# Antibody Fv variants against a Bacillales cobalamin biosynthesis protein

An exposed leucine at the end of a helix marked the site on the target, a cobalamin biosynthesis protein from Bacillales. Around it lay a second leucine, several acidic residues and an arginine from another helix. All structures and binding outcomes described here were predicted by a model, and none was measured.

Target sequence: MTTWNLKGTKSHLFICNGSSCMRKGGEEVTQAVRDEIGLLGLDEEVHTTRTRCNGRCKDACVVIAYPEGTWYRVDSPEIGRQIVRDMHEPILETHKVYQFVNGEMSPNPAASALVGISKKK

Starting Fv: VH: QVQLVQSGAEVKKPGASVKVSCKAFGYTFIRYLVHWVRQAPGQGLEWVGWILPNRGRTNYAQKFQGRVTMTRDTSISTAYMELSRLRSDDTAVYYCARLSNEETGLDIWGQGTMVTVSS VL: DIQMTQSPSSVSASVGDRVTIACRASESVRNHFNWYQQRPGKAPQLLIYAASKLQSGVPSRFSGSGSGTDFTLTINSLQPEDFATYYCQQQNGPTATFGGGTKLEIK

Here is the predicted structure of the unmutated complex.
Amino acid sequence: MTTWNLKGTKSHLFICNGSSCMRKGGEEVTQAVRDEIGLLGLDEEVHTTRTRCNGRCKDACVVIAYPEGTWYRVDSPEIGRQIVRDMHEPILETHKVYQFVNGEMSPNPAASALVGISKKK
Amino acid sequence: QVQLVQSGAEVKKPGASVKVSCKAFGYTFIRYLVHWVRQAPGQGLEWVGWILPNRGRTNYAQKFQGRVTMTRDTSISTAYMELSRLRSDDTAVYYCARLSNEETGLDIWGQGTMVTVSS
Amino acid sequence: DIQMTQSPSSVSASVGDRVTIACRASESVRNHFNWYQQRPGKAPQLLIYAASKLQSGVPSRFSGSGSGTDFTLTINSLQPEDFATYYCQQQNGPTATFGGGTKLEIK
């Protein structure tokens, strides 16, 4: 049981560990992100949380960045490491599947995000 | 084809500064940490620090805090290490090396730059 | 700072021998641990990463083992080109540290 002091945290990464994401390498992504945070001395600036499914399983593995609000398709440990290094790195543009624009989540055309199944019945 | 090429040997007097360059070829410079490691004649390897070139974040060994500055110029894919207030025990070969993202080890090394500090 | 204690500092061996080099970290470095080979007058070369994985192009006679604090490099059936200095290194966090080195000399 652990209660972390979160004072000074500048970024919070939610790493999907739902069943589909775990089958697509979610544990490896989680470890790469956390290892990169340690490597760069960012433990006090970047916090990570493992989540259950986030409802975007075709974008596995999903990583959500707060407070930015960007949802990433992290399909390799290297992309996870790059998010930690610099979220503005150009290689990441095609991995940003959803972003908040004017208070609304919108798909990023550069990432070719799938629309997904409608929630309406 | 992937390589790091360093500037030439330097001879300096105590109290001076030295700036060594390390130019990257054949890979995307901003995506990899560049470490600096030195080796005094007949001695082992000593870690000096690293720089992450994309935003210039650095981390220095405690021994060098206040005397070392690592910078880069991303337009020419070049990292720099400057060591000030030189002493005779700073005489060493200074290496730059790339940290592999995949293998998590220093997989590409420069040829080394001999820095000699003598009066 | 994590201290890396490497032993022995030197070893004499013959072609064909098996050599074992040890390295101990002052605190756990998990598997964030590497071995380097340095031939005289040359820059170091990555030999083993993640404690036990061979770098591309490294002969299978080299092997690494261990985790946490105690690590071993083993060279089976030494060849003439293996006579060099070997360094361990940890990268478990924002700092890196090298061991003092082990010089492997021909007997």

Numbering runs sequentially along each chain and follows no antibody scheme. Binder residues carry VH or VL, and all others belong to the target. At the start, Leu39 and Leu40 lay against a hydrophobic patch formed by VH Leu33, VH Trp50, VH Leu52 and VH Leu99. Each mutant was made from, and compared with, the parent sequence, meaning the best design up to that point.

## CDR-H2 and the target loops

VH R55N replaced an arginine that only grazed Asp86. The mutant ranked higher and became the parent sequence. The asparagine made slight contact with Arg85, while VH Asn101 lost a hydrogen bond to Glu78. The contacts offered no clear explanation, though removing a positive charge near Arg85 may have helped.

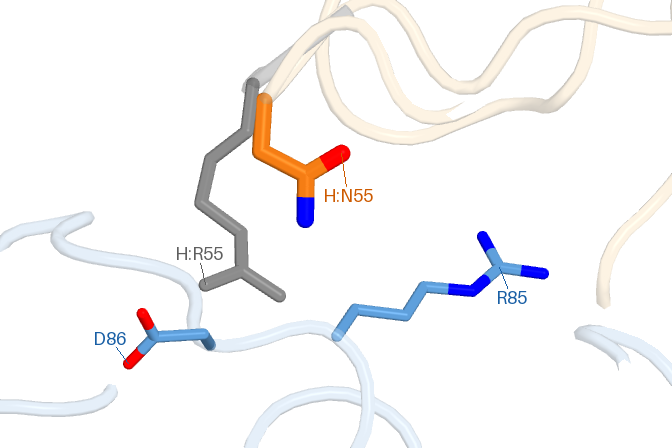
VH R55N beside Arg85 and Asp86, with the old side chain in gray, the new one in orange and target residues in blue. Throughout, dashed lines are the polar contacts of just the one model drawn; the text counts only contacts that most of the models share.

VH N54V+R57W changed two polar residues. VH Asn54 had hydrogen-bonded to the backbone of Arg85 and Asp86 and rested on Met87. VH Arg57 had hydrogen-bonded to the backbone of Leu40 and Gly41, touched Leu42 and formed a salt bridge with Glu45. The mutant was far less likely to bind, by the model, and could not be placed reliably. Lost polar bonds were a plausible cause, but this pair did not separate the two edits.

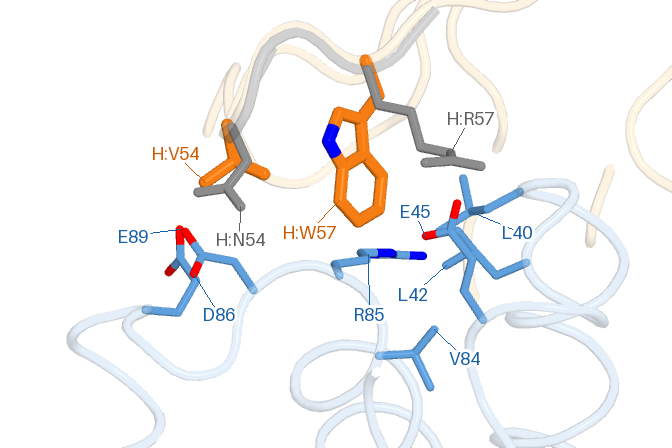
VH N54V+R57W with Leu40, Leu42, Glu45, Arg85 and Asp86.

## CDR-H3, CDR-L1 and the acidic residues

VH N101T + VL R30K replaced an asparagine hydrogen-bonded to Arg85 and an arginine paired with Asp35. The mutant ranked about the same, and the parent sequence was kept. The threonine bonded to Glu78, the lysine found no lasting partner, and VH Glu102 no longer sat close to Glu78. Gains and losses may have cancelled, or neither original contact mattered much.

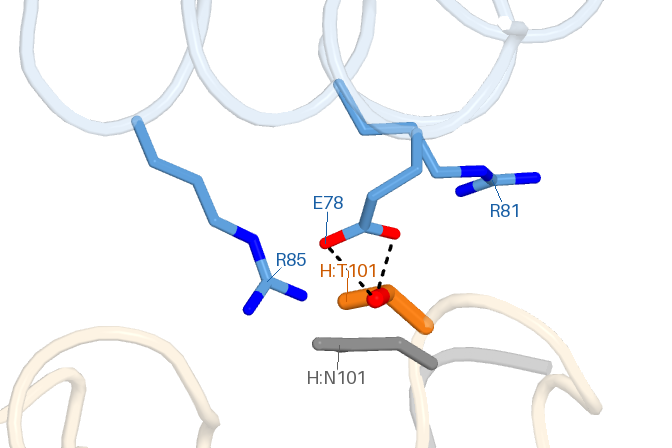
VH N101T with Glu78, Arg81 and Arg85.

VH E102P replaced a CDR-H3 glutamate lying near the like charge of Glu78. By the model, this mutant was more likely to bind, and the edit was carried forward. Proline settled against Asp35 and Leu39, although VH Glu103 came close to Asp35 and VH Asn101 lost its bond to Arg85. Exchanging a repelled carboxylate for a nonpolar ring that could also stiffen the loop probably outweighed those costs.

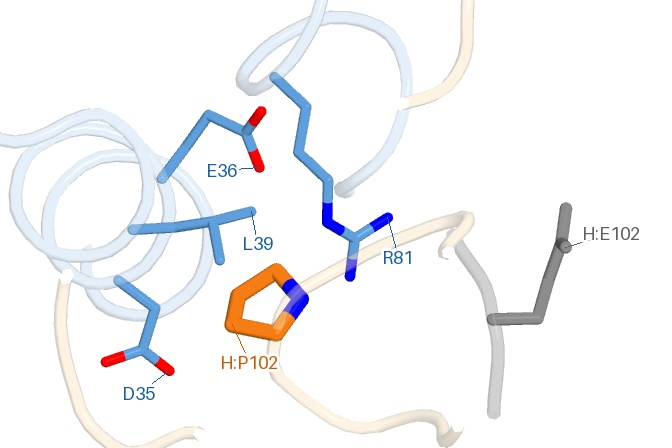
VH E102P with Asp35, Glu36, Leu39 and Arg81, the old binder laid onto the new pose.

## The helix end and its surroundings

VH W50V exchanged the CDR-H2 tryptophan that lay against Leu40. The mutant ranked far lower, and the model found no dependable arrangement for the complex. Valine is also hydrophobic, but it was probably too short to cover the leucine as the broad indole ring had.

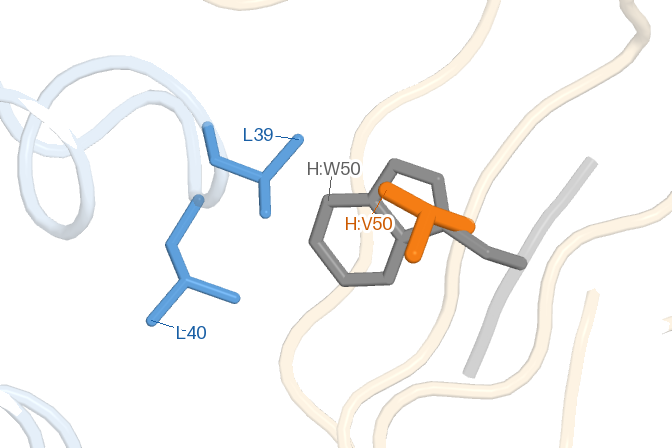
VH W50V with Leu39 and Leu40.

VH N55D put an aspartate in place of the asparagine that brushed Arg85. The mutant was less likely to bind, by the model. Aspartate held no stable contact, and VH Arg57 lost its bonds to the Leu40 and Gly41 backbone and to Glu45. Since asparagine outranked both arginine and aspartate, this position near the oppositely charged Arg85 and Asp86 appeared to prefer a neutral residue.

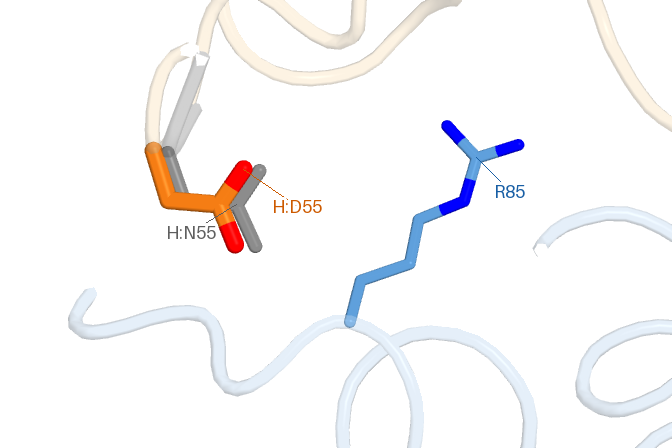
VH N55D beside Arg85.

VL P94Q altered the CDR-L3 proline that rested on Gly41. The mutant ranked lower. Glutamine still touched Gly41, but the contact between VL Gln91 and Leu39 disappeared, suggesting that the rigid proline had helped position the rest of its loop.

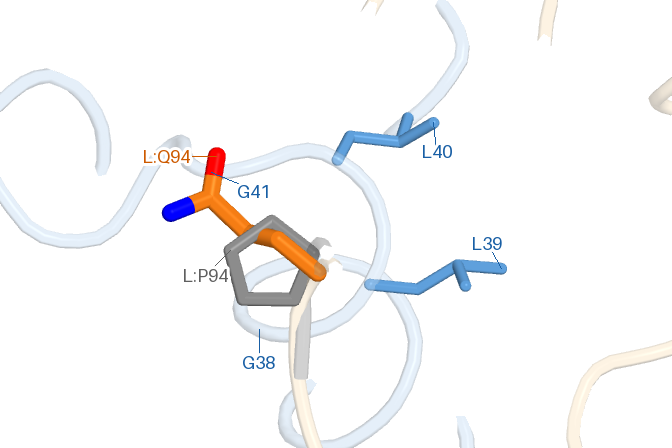
VL P94Q with Gly38, Leu39, Leu40 and Gly41.

## CDR-H1 and the Glu89 edge

VH T28I replaced a threonine in marginal contact with Glu89. The rank was essentially unchanged, and the edit was not retained. Isoleucine made no persistent contact, consistent with a peripheral position that contributed little.

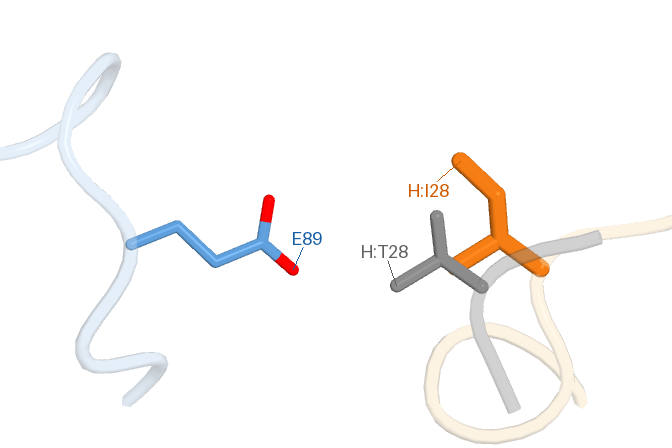
VH T28I near Glu89.

VH R31F replaced an arginine whose side chain lay along Glu89 in a salt bridge and whose backbone bonded to Arg85. By the model, the mutant was less likely to bind. Phenylalanine kept the backbone bond and leaned on Met87, but that nonpolar contact apparently did not make up for the lost charge pair.

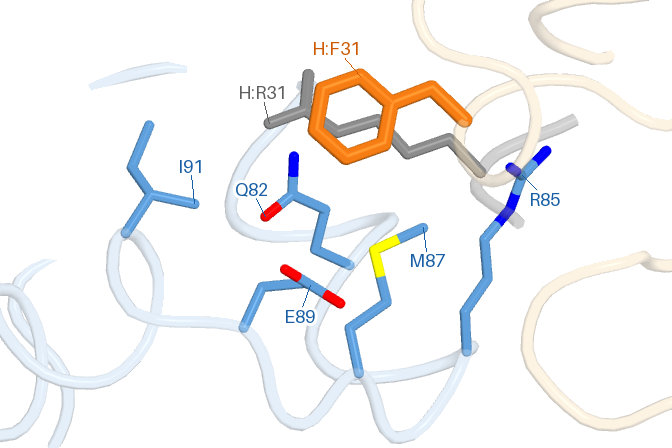
VH R31F with Arg85, Met87, Glu89 and Ile91.

## Around Gly41 and Arg85

VH R57W alone changed the arginine that engaged the Leu40 and Gly41 backbone, Leu42 and Glu45. The mutant ranked far lower and yielded no trustworthy pose. Backbone carbonyls left free at a helix end suit the hydrogen-bond donors and charge of arginine, which a bulky, neutral indole probably could not imitate. Because this edit sufficed for a large drop, the effect of VH N54V in the earlier pair remained unknown.

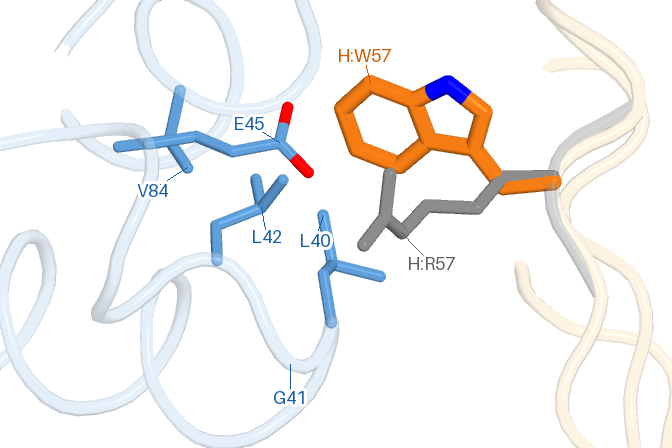
VH R57W laid onto the earlier design's pose, with Leu40, Gly41, Leu42 and Glu45.

VL P94F substituted phenylalanine for the proline against Gly41. The mutant was far less likely to bind, by the model, and its position on the target was uncertain. Glycine lets a partner approach the backbone closely, so there may have been little room for an aromatic ring where the flexible glutamine had been partly accommodated.

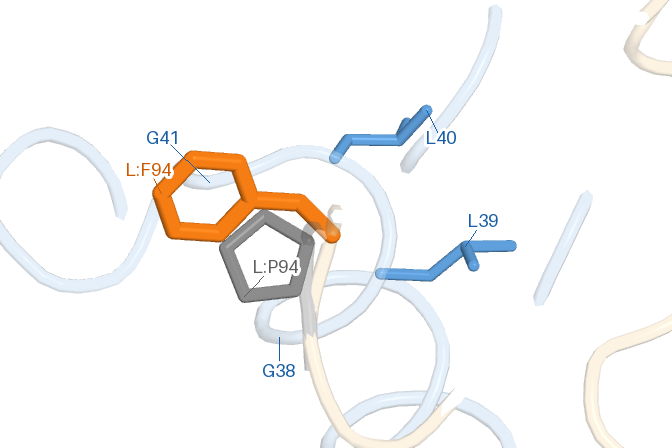
VL P94F with Gly38, Leu39, Leu40 and Gly41.

VH R31I + VL F33L replaced the arginine paired with Glu89 and a CDR-L1 phenylalanine that had no regular target contact. The mutant ranked far lower. Isoleucine kept the backbone bond to Arg85 and touched Met87 but lost Glu89, while VL Leu33 stayed off the target. The missing salt bridge probably contributed, and the VL edit may have disturbed packing within the Fv, but their shares were unresolved.

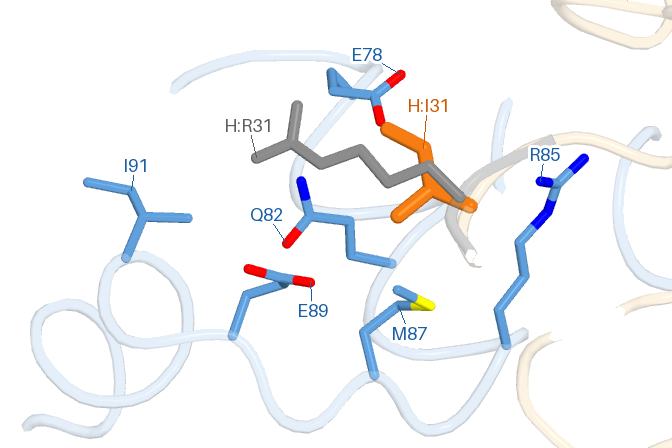
VH R31I with Arg85, Met87, Glu89 and Ile91.

## The VH loops across both helices

VH L99G replaced the CDR-H3 leucine that met Leu39. The mutant ranked lower. Glycine made no sustained contact, presumably leaving Leu39 less buried and the loop more mobile.

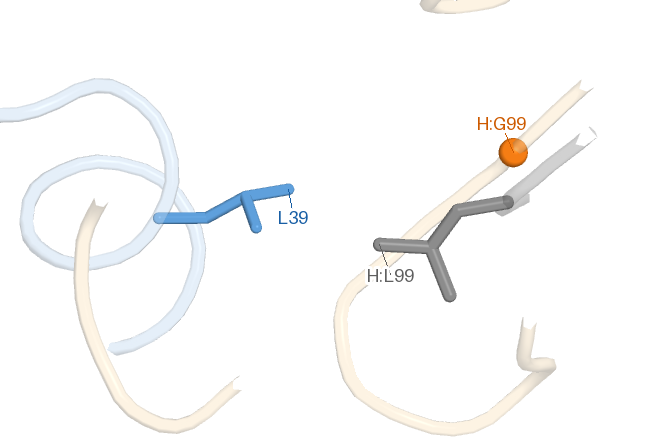
VH L99G beside Leu39.

VH Y32E+S100M changed a CDR-H1 tyrosine with no stable target contact and a CDR-H3 serine that just reached Arg85. The mutant was more likely to bind, by the model, and became the parent sequence. The glutamate lightly touched Arg85, and the methionine hydrogen-bonded to it through its own backbone. Charge attraction and a small shift in the loop could each have helped, but neither edit was tested alone.

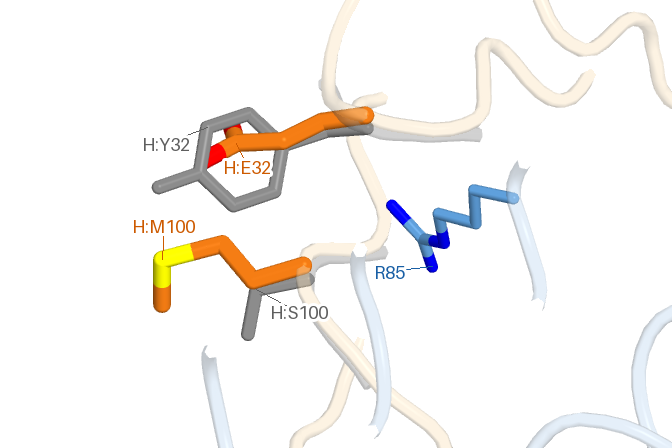
VH Y32E+S100M around Arg85.

VH R57Y placed tyrosine where arginine had linked the helix-end backbone, Leu42 and Glu45. The mutant ranked lower. Only the Leu42 contact survived, which suggested that packing could not stand in for the hydrogen bonds and salt bridge.

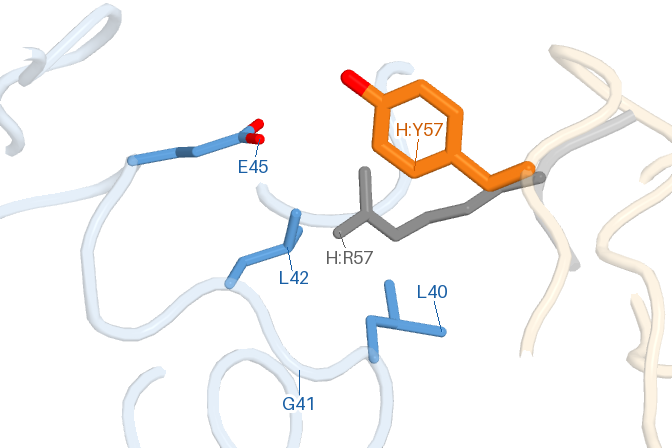
VH R57Y with Leu40, Gly41, Leu42 and Glu45.

VH P102E returned glutamate to the position where proline now touched Asp35, Glu36 and Leu39. By the model, the mutant was less likely to bind. Both VH Glu102 and VH Glu103 formed salt bridges with Arg81, but VH Glu102 sat close to Asp35 and Glu36 and gave up Leu39, while VL His32 lost Asp35. Repulsion and poorer packing probably outweighed the new charge pairs.

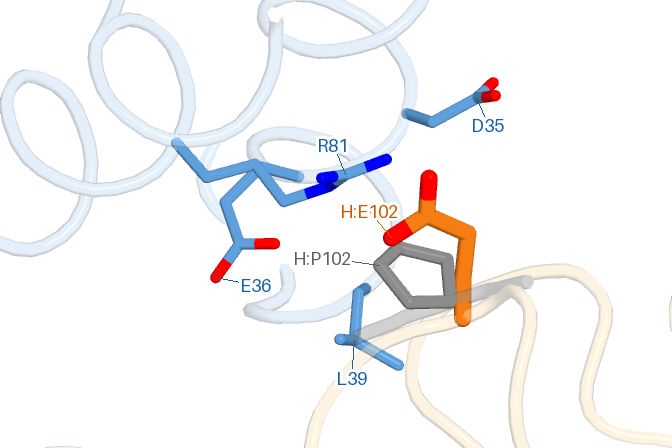
VH P102E with Asp35, Glu36, Leu39 and Arg81.

VH W50L+R57T replaced both the tryptophan on Leu40 and the arginine bridging the helix end and Glu45. The mutant ranked far lower. The leucine only skimmed Leu39, and the threonine touched Leu40 without the former polar bonds. VL Pro94 lost Gly41, though VH Glu103 paired with Arg81. The shorter side chains probably loosened the fit around the helix end, in line with the single edits at these positions.

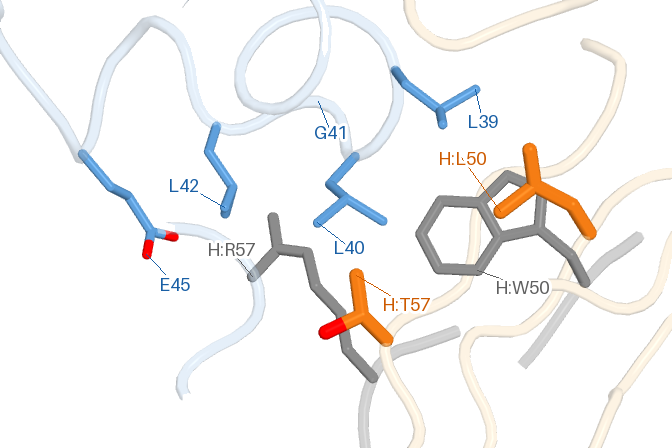
VH W50L+R57T with Leu39, Leu40, Gly41, Leu42 and Glu45.

## The interface as a whole

The best design carried VH Y32E+R55N+S100M+E102P with VL unchanged. It ranked far higher than the starting Fv, and its interface was predicted with moderate confidence.

Final Fv: VH: QVQLVQSGAEVKKPGASVKVSCKAFGYTFIRELVHWVRQAPGQGLEWVGWILPNNGRTNYAQKFQGRVTMTRDTSISTAYMELSRLRSDDTAVYYCARLMNPETGLDIWGQGTMVTVSS VL: DIQMTQSPSSVSASVGDRVTIACRASESVRNHFNWYQQRPGKAPQLLIYAASKLQSGVPSRFSGSGSGTDFTLTINSLQPEDFATYYCQQQNGPTATFGGGTKLEIK

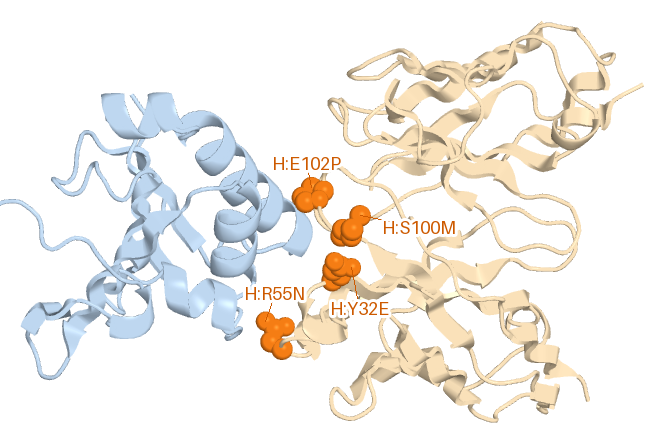
The final complex, with the target in pale blue, the binder in pale orange and side chains that differ from the start as orange spheres.

The predictions favored a binder that enclosed the helix end. That meant large hydrophobic side chains, VH Trp50 on Leu40 and VH Leu99 on Leu39, and the compact VL Pro94 against Gly41. It also meant arginine at VH 57, able to reach both the exposed backbone and Glu45. Beside Asp35 and Glu36, proline was preferred at VH 102.

On the Arg85 side, the model favored VH Arg31 opposite Glu89, neutral asparagine at VH 55, and VH Glu32 with VH Met100 as a pair. VH Asn54 bonded to the target backbone there, though its contribution was never isolated. The predictions argued against shrinking the side chains over the leucines, enlarging the residue facing Gly41, trading either salt-bridging VH arginine for an uncharged residue, and placing an acid at VH 55 or VH 102.